User: The target is a PaaI family thioesterase from an uncultured Oscillibacter species, and a nanobody covers a patch of its strands together with the loops beside them. Numbering runs sequentially along each chain.
Target sequence: MILRTQEDFRSYEERNGFLSNNHIHIDSVLPERSAVSVRIVPESRNAAGFVHGGLLMLLADVAASQTAMADGRQYVTQNTFVSFLSSVREGTLTAEGETVRRGKKTVLIRVRVCGETQKLLADASVTMMCTG
Starting nanobody: QVQLQESGGGLVQAGGSLRLSCTVSGRIFSSYAVGWFRQAAGKGREFVAAMMWDDGKTYHTDSVKGRFTISKDSAKNTMYLQMNSLKPEDTAVYYCAHVSFRALLEGGWNAANWGQGTQVTVSS

A model of the two together, with the target as the first chain:
Amino acid sequence: MILRTQEDFRSYEERNGFLSNNHIHIDSVLPERSAVSVRIVPESRNAAGFVHGGLLMLLADVAASQTAMADGRQYVTQNTFVSFLSSVREGTLTAEGETVRRGKKTVLIRVRVCGETQKLLADASVTMMCTG
Amino acid sequence: QVQLQESGGGLVQAGGSLRLSCTVSGRIFSSYAVGWFRQAAGKGREFVAAMMWDDGKTYHTDSVKGRFTISKDSAKNTMYLQMNSLKPEDTAVYYCAHVSFRALLEGGWNAANWGQGTQVTVSS
């Protein structure tokens, strides 16, 4: 089961260079919930040596997109609000998107980005707009 | 933070059984697992079995499949490893570990939270 799912996710990641070039992986896509992860490398860090906030935003956007698309419709990001709560320099980070409200035109997803020990790094609210 | 405490190790004759317990302090998020790893003398740690905390999906290494069973008592926040048909090669220190799903898939033995370990010795 999981190896088949991981193979599909890997295929998707390879076709999307923005994910693969940033070491982003899709871990799971479940009804109303998804998880994605990123491996931090030297290029992931800002000048102060911490993970770039933009990478955390990208991870949250991917988690939200996968959560929204789990209903089989197509989406684009309408807006994102991210609170950056803490920092790390290394490790594998995980973002989990959970549907807050699924409407006809929009889906509101909450995303929490955590470090390896579950330390909360960012909390995001993402609205996805259905295009088909 | 998540803290883990193992118990239930000991000395048993080959063919016997033991049940290990891992009591978890703190909340385990849904993208994380708790698993059993073991380290025989002079060897690296190897994956034994794990459970995704939220949905209860389990994973076992091939050498213990059918002999070891992992389960959870959610009310007590405790995971169990039932070890049956024990063999001398199962002798090791068994560790409970908290690990992200991605790290588990990639063999990331650098889990941030480990228990102290419990010795299992299987005599012939």
């Amino acid at each position: 089961m999981i190896l088949r799912t991981q193979e599909d996710f890997r295929s998707y990641e390879e076709r999307n260079g923005f994910l693969s070039n940033n070491h982003i992986h899709i871990d799971s896509v479940l009804p109303e919930r998804s998880a994605v992860s990123v491996r931090i490398v030297p290029e992931s860090r800002n000048a102060a040596g911490f993970v770039h906030g933009g990478l955390l935003m990208l991870l949250a956007d991917v988690a939200a997109s996968q959560t929204a698309m789990a209903d089989g419709r197509q989406y684009v990001t309408q807006n994102t609000f991210v609170s950056f709560l803490s920092s790390v320099r290394e490790g594998t980070l995980t973002a989990e998107g959970e549907t807050v409200r699924r409407g006809k035109k929009t889906v509101l997803i909450r995303v929490r980005v955590c470090g390896e020990t579950q330390k909360l790094l960012a909390d995001a609210s993402v609205t996805m707009m259905c295009t088909g | 933070q998540v803290q883990l405490q193992e118990s239930g190790g000991g000395l048993v004759q080959a063919g016997g059984s033991l049940r290990l317990s891992c009591t978890v302090s703190g909340r385990i998020f849904s993208s994380y697992a708790v698993g059993w790893f073991r380290q025989a003398a002079g060897k690296g740690r190897e994956f034994v079995a794990a459970m995704m905390w939220d949905d209860g999906k389990t994973y076992h290494t091939d050498s213990v499949k059918g002999r070891f069973t992992i389960s959870k008592d959610s009310a007590k926040n405790t995971m169990y490893l039932q070890m049956n048909s024990l063999k001398p090669e199962d002798t090791a220190v068994y560790y409970c570990a908290h690990v992200s799903f991605r790290a588990l898939l990639e063999g990331g033995w650098n889990a941030a939270n480990w228990g102290q370990g419990t010795q299992v010795t299987v005599s012939s």
What does that surface look like?

Reply: It is polar and mixed in charge. The target offers acidic D27, E90 and E96, basic R33, and a loop from G115 to Q118. The binder's CDR1 lies near E96 and Q118: F29 packs on C114 and Q118, S30 hydrogen-bonds to R33 and E96, and Y32 reaches the backbone of G115. In CDR3, R102 pairs with D27. Every structure and binding effect discussed here is a computer prediction; none was measured in a laboratory.

User: Round one puts two arginines side by side in CDR1: S30R and S31R. What happens?

Reply: The pair ranks far worse than the reference, which is still the starting design. S30 had hydrogen bonds to the target's R33 and E96, while S31 only grazed A35, T94 and E96. With both arginines, the model finds no placement it trusts. Perhaps two long, charged side chains are too bulky where two small serines sat.

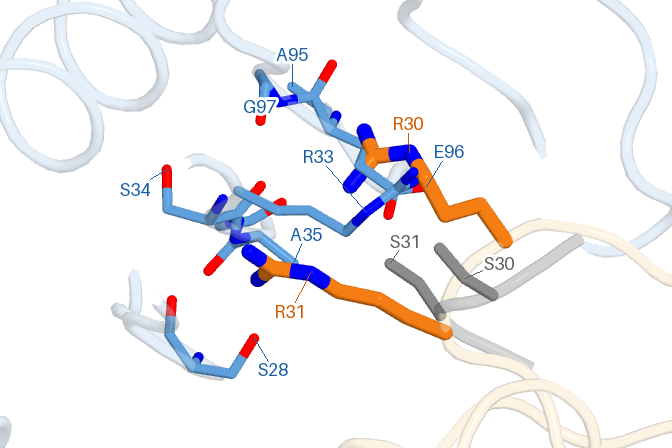
S30R and S31R laid onto the earlier pose, near the target's R33, A35 and E96, with old side chains gray, new ones orange and target residues blue. Dashes in these pictures mark polar contacts in a single prediction; only those that persist from model to model count as bonds in the text.

User: Next come Y59L in CDR2 and A112L in CDR3. How do they do?

Reply: Together they are far inferior by the score, so the reference stays. Y59 had no lasting contact with the target, and A112 packed on T117. The variant has no reliable modelled pose. Leucine is larger than alanine and may crowd T117, but the contacts say nothing about what Y59L contributes.

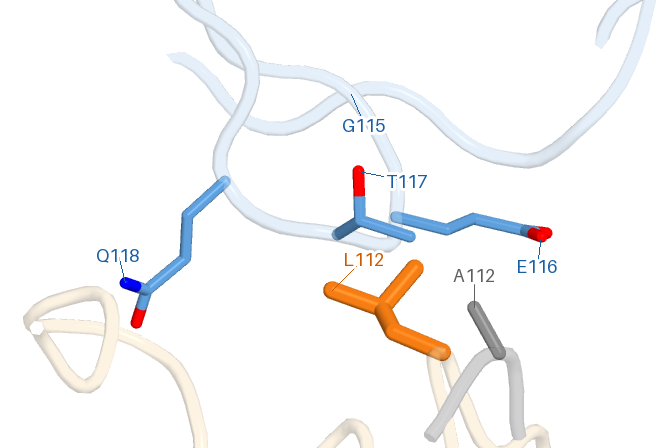
A112L laid onto the earlier pose, beside the target's E116, T117 and Q118.

User: Now a triple edit: F29T and Y32F in CDR1, with E106D in CDR3?

Reply: This one comes out ahead in the prediction and becomes the reference. T29 gives up F29's packing on the target's C114 but hydrogen-bonds to E96, and its backbone still bonds to Q118. F32 loses Y32's bond to the G115 backbone and packs on C114, E116 and Q118. S31 now hydrogen-bonds to E96 too. A small polar residue plausibly suits acidic E96 better than phenylalanine does. D106 has no steady contact, and the three effects can't be separated.

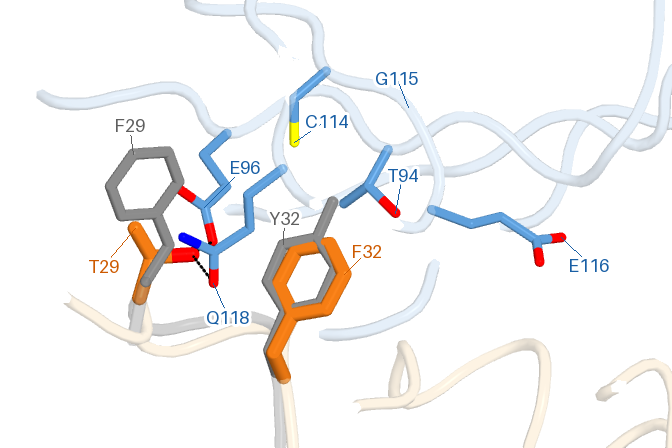
F29T and Y32F near the target's E96, C114, E116 and Q118.

User: From there, S30N in CDR1 with N113P in CDR3?

Reply: The modelled interaction gets much weaker, and the reference holds. S30 sat lightly against the target's R33 and E96, and N113 lightly against T117. Neither replacement has a dependable predicted position. Asparagine is polar like serine, only larger, so polarity alone doesn't account for the drop, and the slight contacts don't show which edit matters.

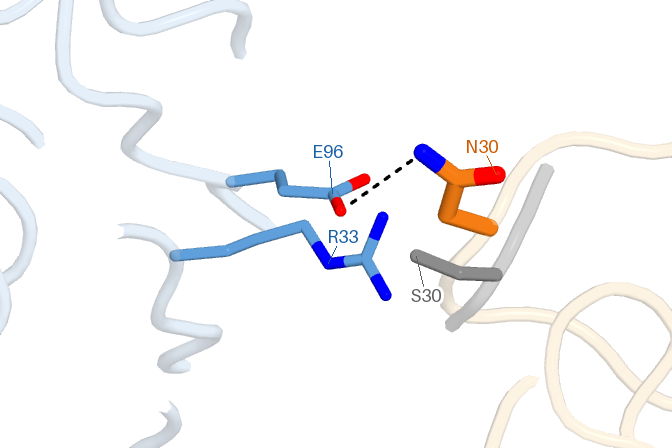
S30N beside the target's R33 and E96.

User: What about two arginines in CDR3, G108R and A111R?

Reply: They rank better, and the design carrying both is the new reference. A111 only brushed the target's E116 and T117; R111 forms a salt bridge with E90 and packs on E116. Opposite charges probably help there. R108 is harder to read: it packs on the target's R39, which has the same charge, so its own contribution is unclear.

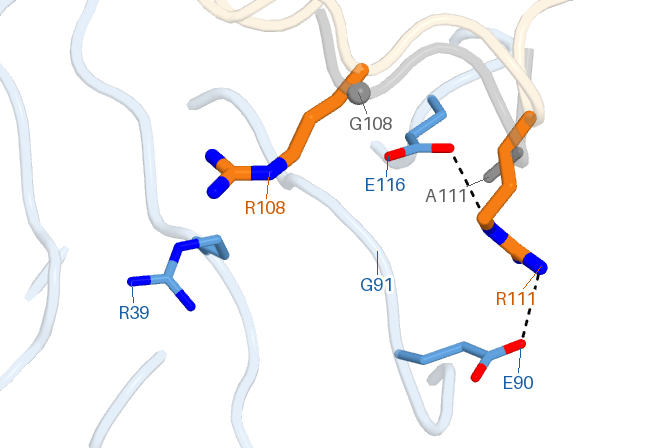
G108R and A111R near the target's R39, E90 and E116.

User: S30M in CDR1 with N113Y in CDR3?

Reply: That pair is expected to hurt badly, so it isn't carried forward. M30 actually touches more of the target than S30 did, packing on S28, L30, R33, S34, A35 and E96, and Y113 still packs on T117. However, T29 and S31 lose their hydrogen bonds to E96, although R27 gains a salt bridge with it. One possible reason is that greasy methionine is a poor match for charged R33 and E96.

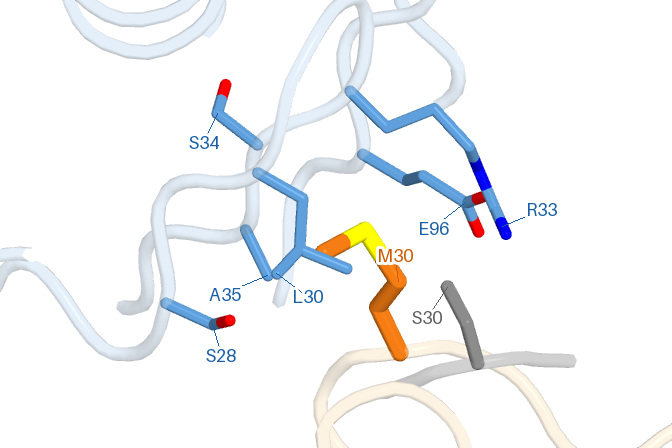
S30M among the target's L30, R33, A35 and E96.

User: And T29K with S30P, neighbors in CDR1?

Reply: Far behind the reference in the prediction, which therefore stays. T29 had been bonding to the target's E96 and, through its backbone, to Q118, with S30 close to R33 and E96. The changed loop has no pose the model is sure of. Lysine's positive charge might have been expected to suit E96, so charge matching doesn't explain this result.

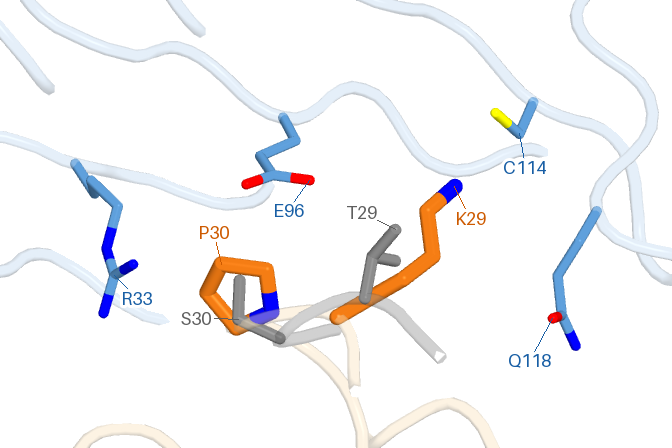
T29K and S30P near the target's R33, E96 and Q118.

User: I28L and S31T look mild, and both are in CDR1. Do they matter?

Reply: Yes: the pair ranks far worse, and the reference is unchanged. L28 skims the target's Q118 just as I28 did. T31 still packs on E96 but loses both hydrogen bonds that S31 made to it. T29's bond to E96 also goes, as does F32's packing on C114, while S30 gains a bond to E96. Threonine's extra bulk may disturb the loop, though I28L could share the blame.

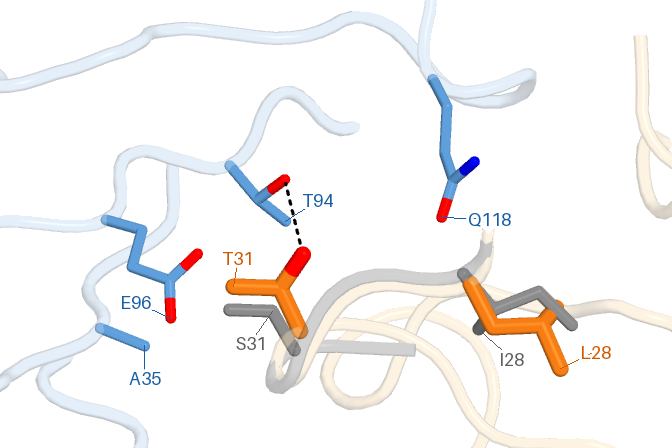
I28L and S31T near the target's A35, T94, E96 and Q118.

User: T29L in CDR1, plus R102Y in CDR3?

Reply: Much inferior by the score, so neither is kept. R102 is a busy residue: it forms a salt bridge with the target's D27, hydrogen-bonds to S37 and the I26 backbone, and packs on H25 and T92. With Y102 and L29, no confident placement remains. Tyrosine lacks the positive charge to pair with D27, a likely part of the loss, but T29L changed as well.

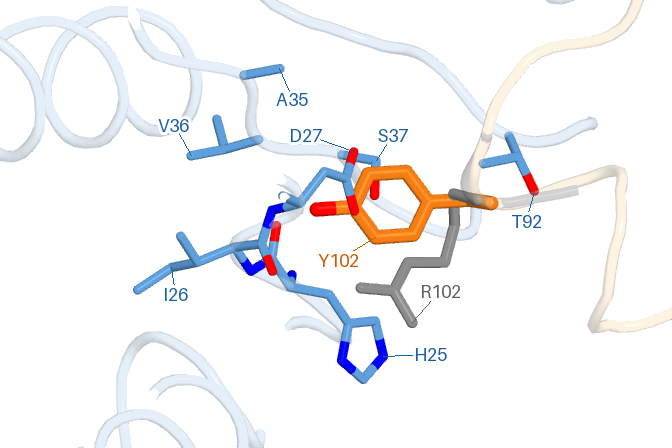
R102Y laid onto the earlier pose, near the target's H25, D27, S37 and T92.

User: F32R in CDR1 with R111L in CDR3?

Reply: The pair comes out behind, though not by the widest margin, and the reference stands. R32 hydrogen-bonds to the backbone of the target's G115 and E116 but no longer packs on C114. L111 still packs on E90 and E116 without the salt bridge to E90. S31 also loses its contacts with E96. Uncharged leucine can't replace arginine's pairing with E90, which may explain some of the drop.

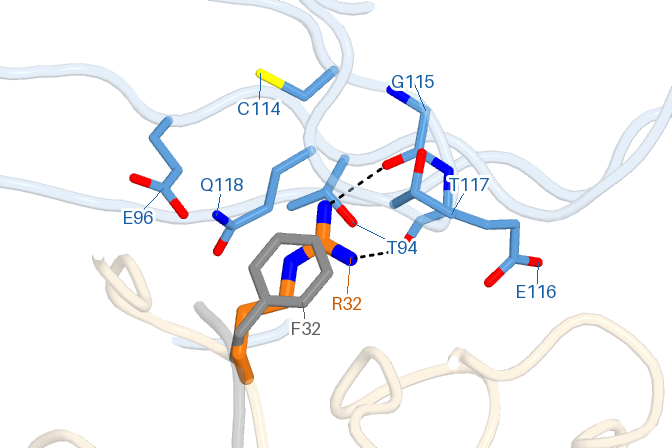
F32R near the target's C114, G115, E116 and Q118.

User: T29Q in CDR1, with R108Y in CDR3?

Reply: These rank worse, again without a collapse, and aren't adopted. Q29 keeps the backbone bond to the target's Q118 but loses the bond to E96, which S30 picks up instead. Y108 still packs on R39 and removes the like charge. Since that relief brings no overall gain, the contacts leave the result only partly explained.

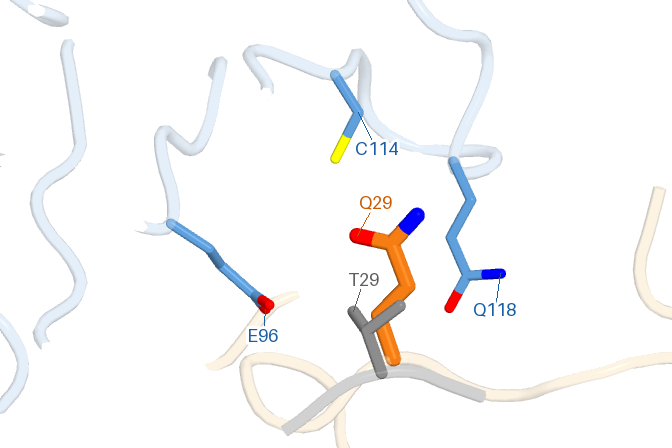
T29Q near the target's E96, C114 and Q118.

User: I28Y in CDR1 and R108H in CDR3?

Reply: The modelled interaction is far weaker, so the reference remains. I28 merely grazed the target's Q118, and R108 packed on R39 despite the shared charge. Neither new side chain has a trustworthy position. Such modest starting contacts don't explain so large a fall.

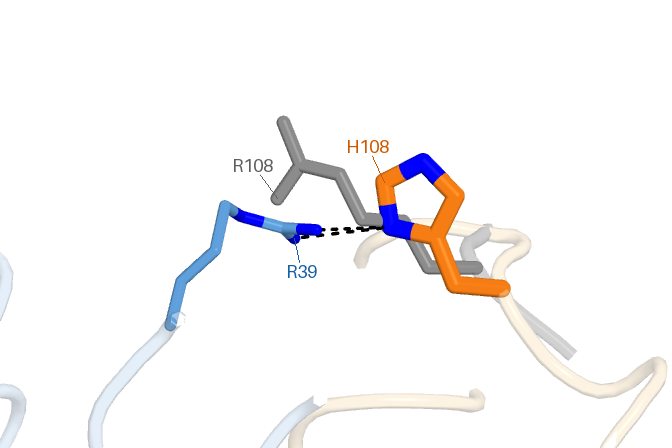
R108H beside the target's R39.

User: Three at once: T29F and F32K in CDR1, R108E in CDR3?

Reply: The trio is expected to hurt a great deal, and the reference is kept. T29 had bonded to the target's E96, F32 had packed on C114, E116 and Q118, and R108 had sat against R39. The model can't place the variant with confidence. Glutamate should suit R39 on charge, so any benefit there is outweighed; swapping aromatic F32 for charged lysine may be one cause.

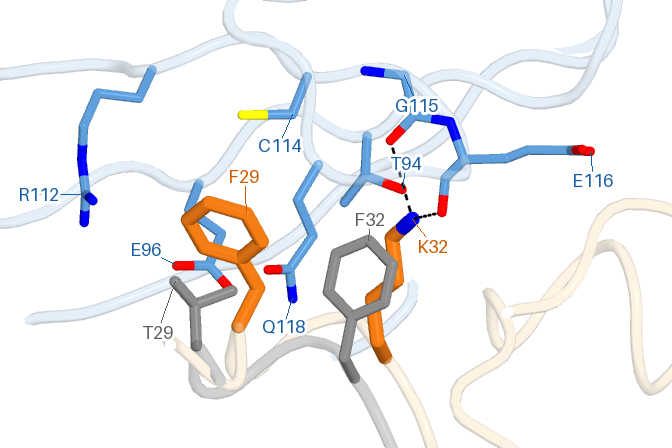
T29F and F32K near the target's E96, C114, E116 and Q118.

User: I28L and S30Y in CDR1, with R102L in CDR3?

Reply: Far worse in rank, leaving the reference in place. I28 and S30 had only light contacts, the latter with the target's R33 and E96, whereas R102 held D27, S37 and their neighbors. No firm pose survives. Leucine has no charge to offer D27, which probably matters, but the other two edits can't be cleared.

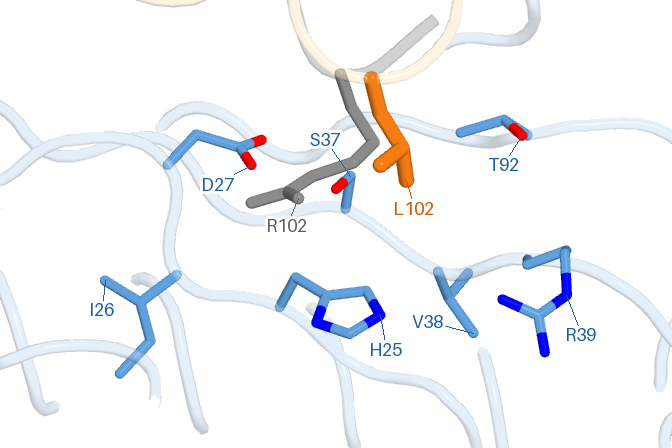
R102L near the target's H25, D27, S37 and T92.

User: D54S in CDR2, plus R102W in CDR3?

Reply: That combination falls far behind in the prediction and is dropped. D54 had a salt bridge with the target's R33, and R102 had one with D27. The variant's placement is unreliable. Both replacements are uncharged, so both pairings would be lost, a plausible reason for the fall.

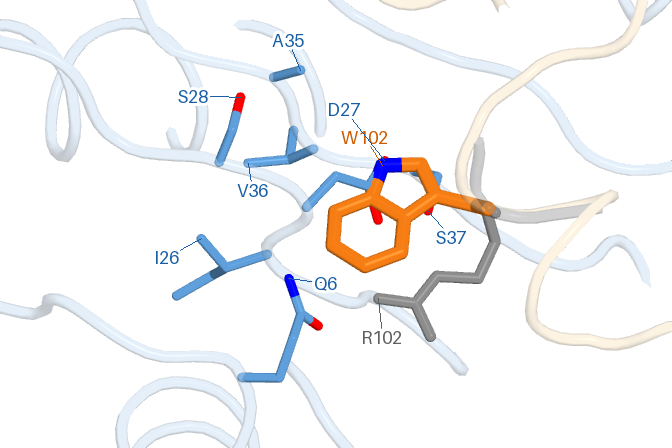
R102W laid onto the earlier pose, near the target's I26, D27 and S37.

User: S31G in CDR1 with D54Y in CDR2?

Reply: It is superior by the score and becomes the reference, despite some losses. G31 gives up S31's bonds to the target's E96, T29 loses its contacts with E96 and Q118, and D54's salt bridge with R33 disappears. In return, Y54 packs on R33, and V2 in the framework packs on Q118 and bonds to it through its backbone. Tyrosine's broad aromatic ring may suit R33, but the contacts don't fully account for the gain or divide it between the edits.

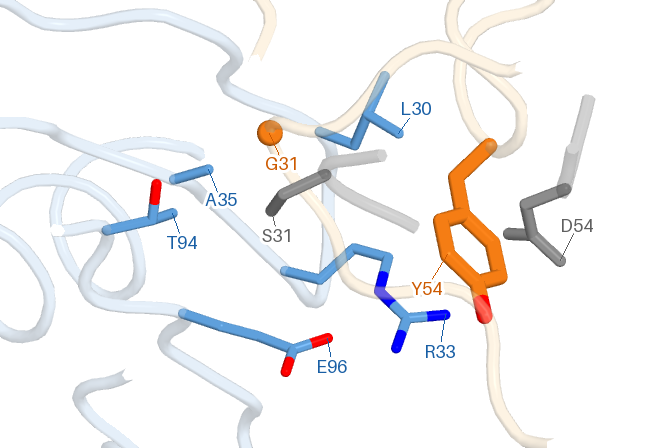
S31G and D54Y near the target's R33, A35, T94 and E96.

User: F32G in CDR1 with S100R in CDR3?

Reply: This pair ranks far worse, and the reference survives. F32 packed on the target's T94, C114 and E116; S100 barely met T92 and T94. The new pose isn't dependable. Glycine has no side chain to replace the phenylalanine's packing, a probable factor, though the bulky, charged R100 may also contribute.

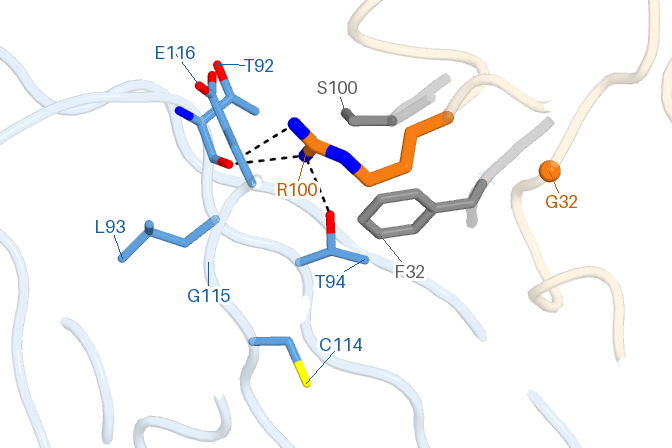
F32G and S100R near the target's T92, T94, C114 and E116.

User: So which design finishes on top?

Reply: The one from the S31G and D54Y round. It carries F29T, S31G, Y32F, D54Y, E106D, G108R and A111R, and is predicted to be far better than the start.
Final nanobody: QVQLQESGGGLVQAGGSLRLSCTVSGRITSGFAVGWFRQAAGKGREFVAAMMWYDGKTYHTDSVKGRFTISKDSAKNTMYLQMNSLKPEDTAVYYCAHVSFRALLDGRWNRANWGQGTQVTVSS

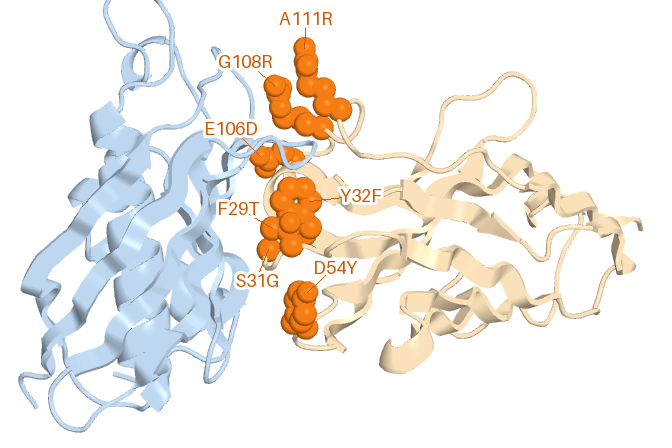
The whole final complex, with the target pale blue, the binder pale orange and the changed side chains as orange spheres.

User: What does this target want from a binder, then?

Reply: The predictions favor matching its charges and keeping CDR1 compact. At 102, they favor arginine facing the target's D27: tyrosine, leucine and tryptophan all fell far behind, though always alongside other edits. At 111, arginine suits E90, and at 54, tyrosine against R33 belongs to the best design.

At 32, they favor phenylalanine over arginine, lysine or glycine, for packing around C114 and E116. At 30, serine beside R33 and E96 outlasted every larger replacement and proline. Threonine at 29 and glycine at 31 belong to the best design, but their separate effects are unknown.

The edits to avoid are bulky or greasy side chains at 30, loss of the positive charge at 102, and loss of the aromatic ring at 32. More contacts alone are no guide, as S30M shows. Most edits came in groups, so these are leanings to test one change at a time.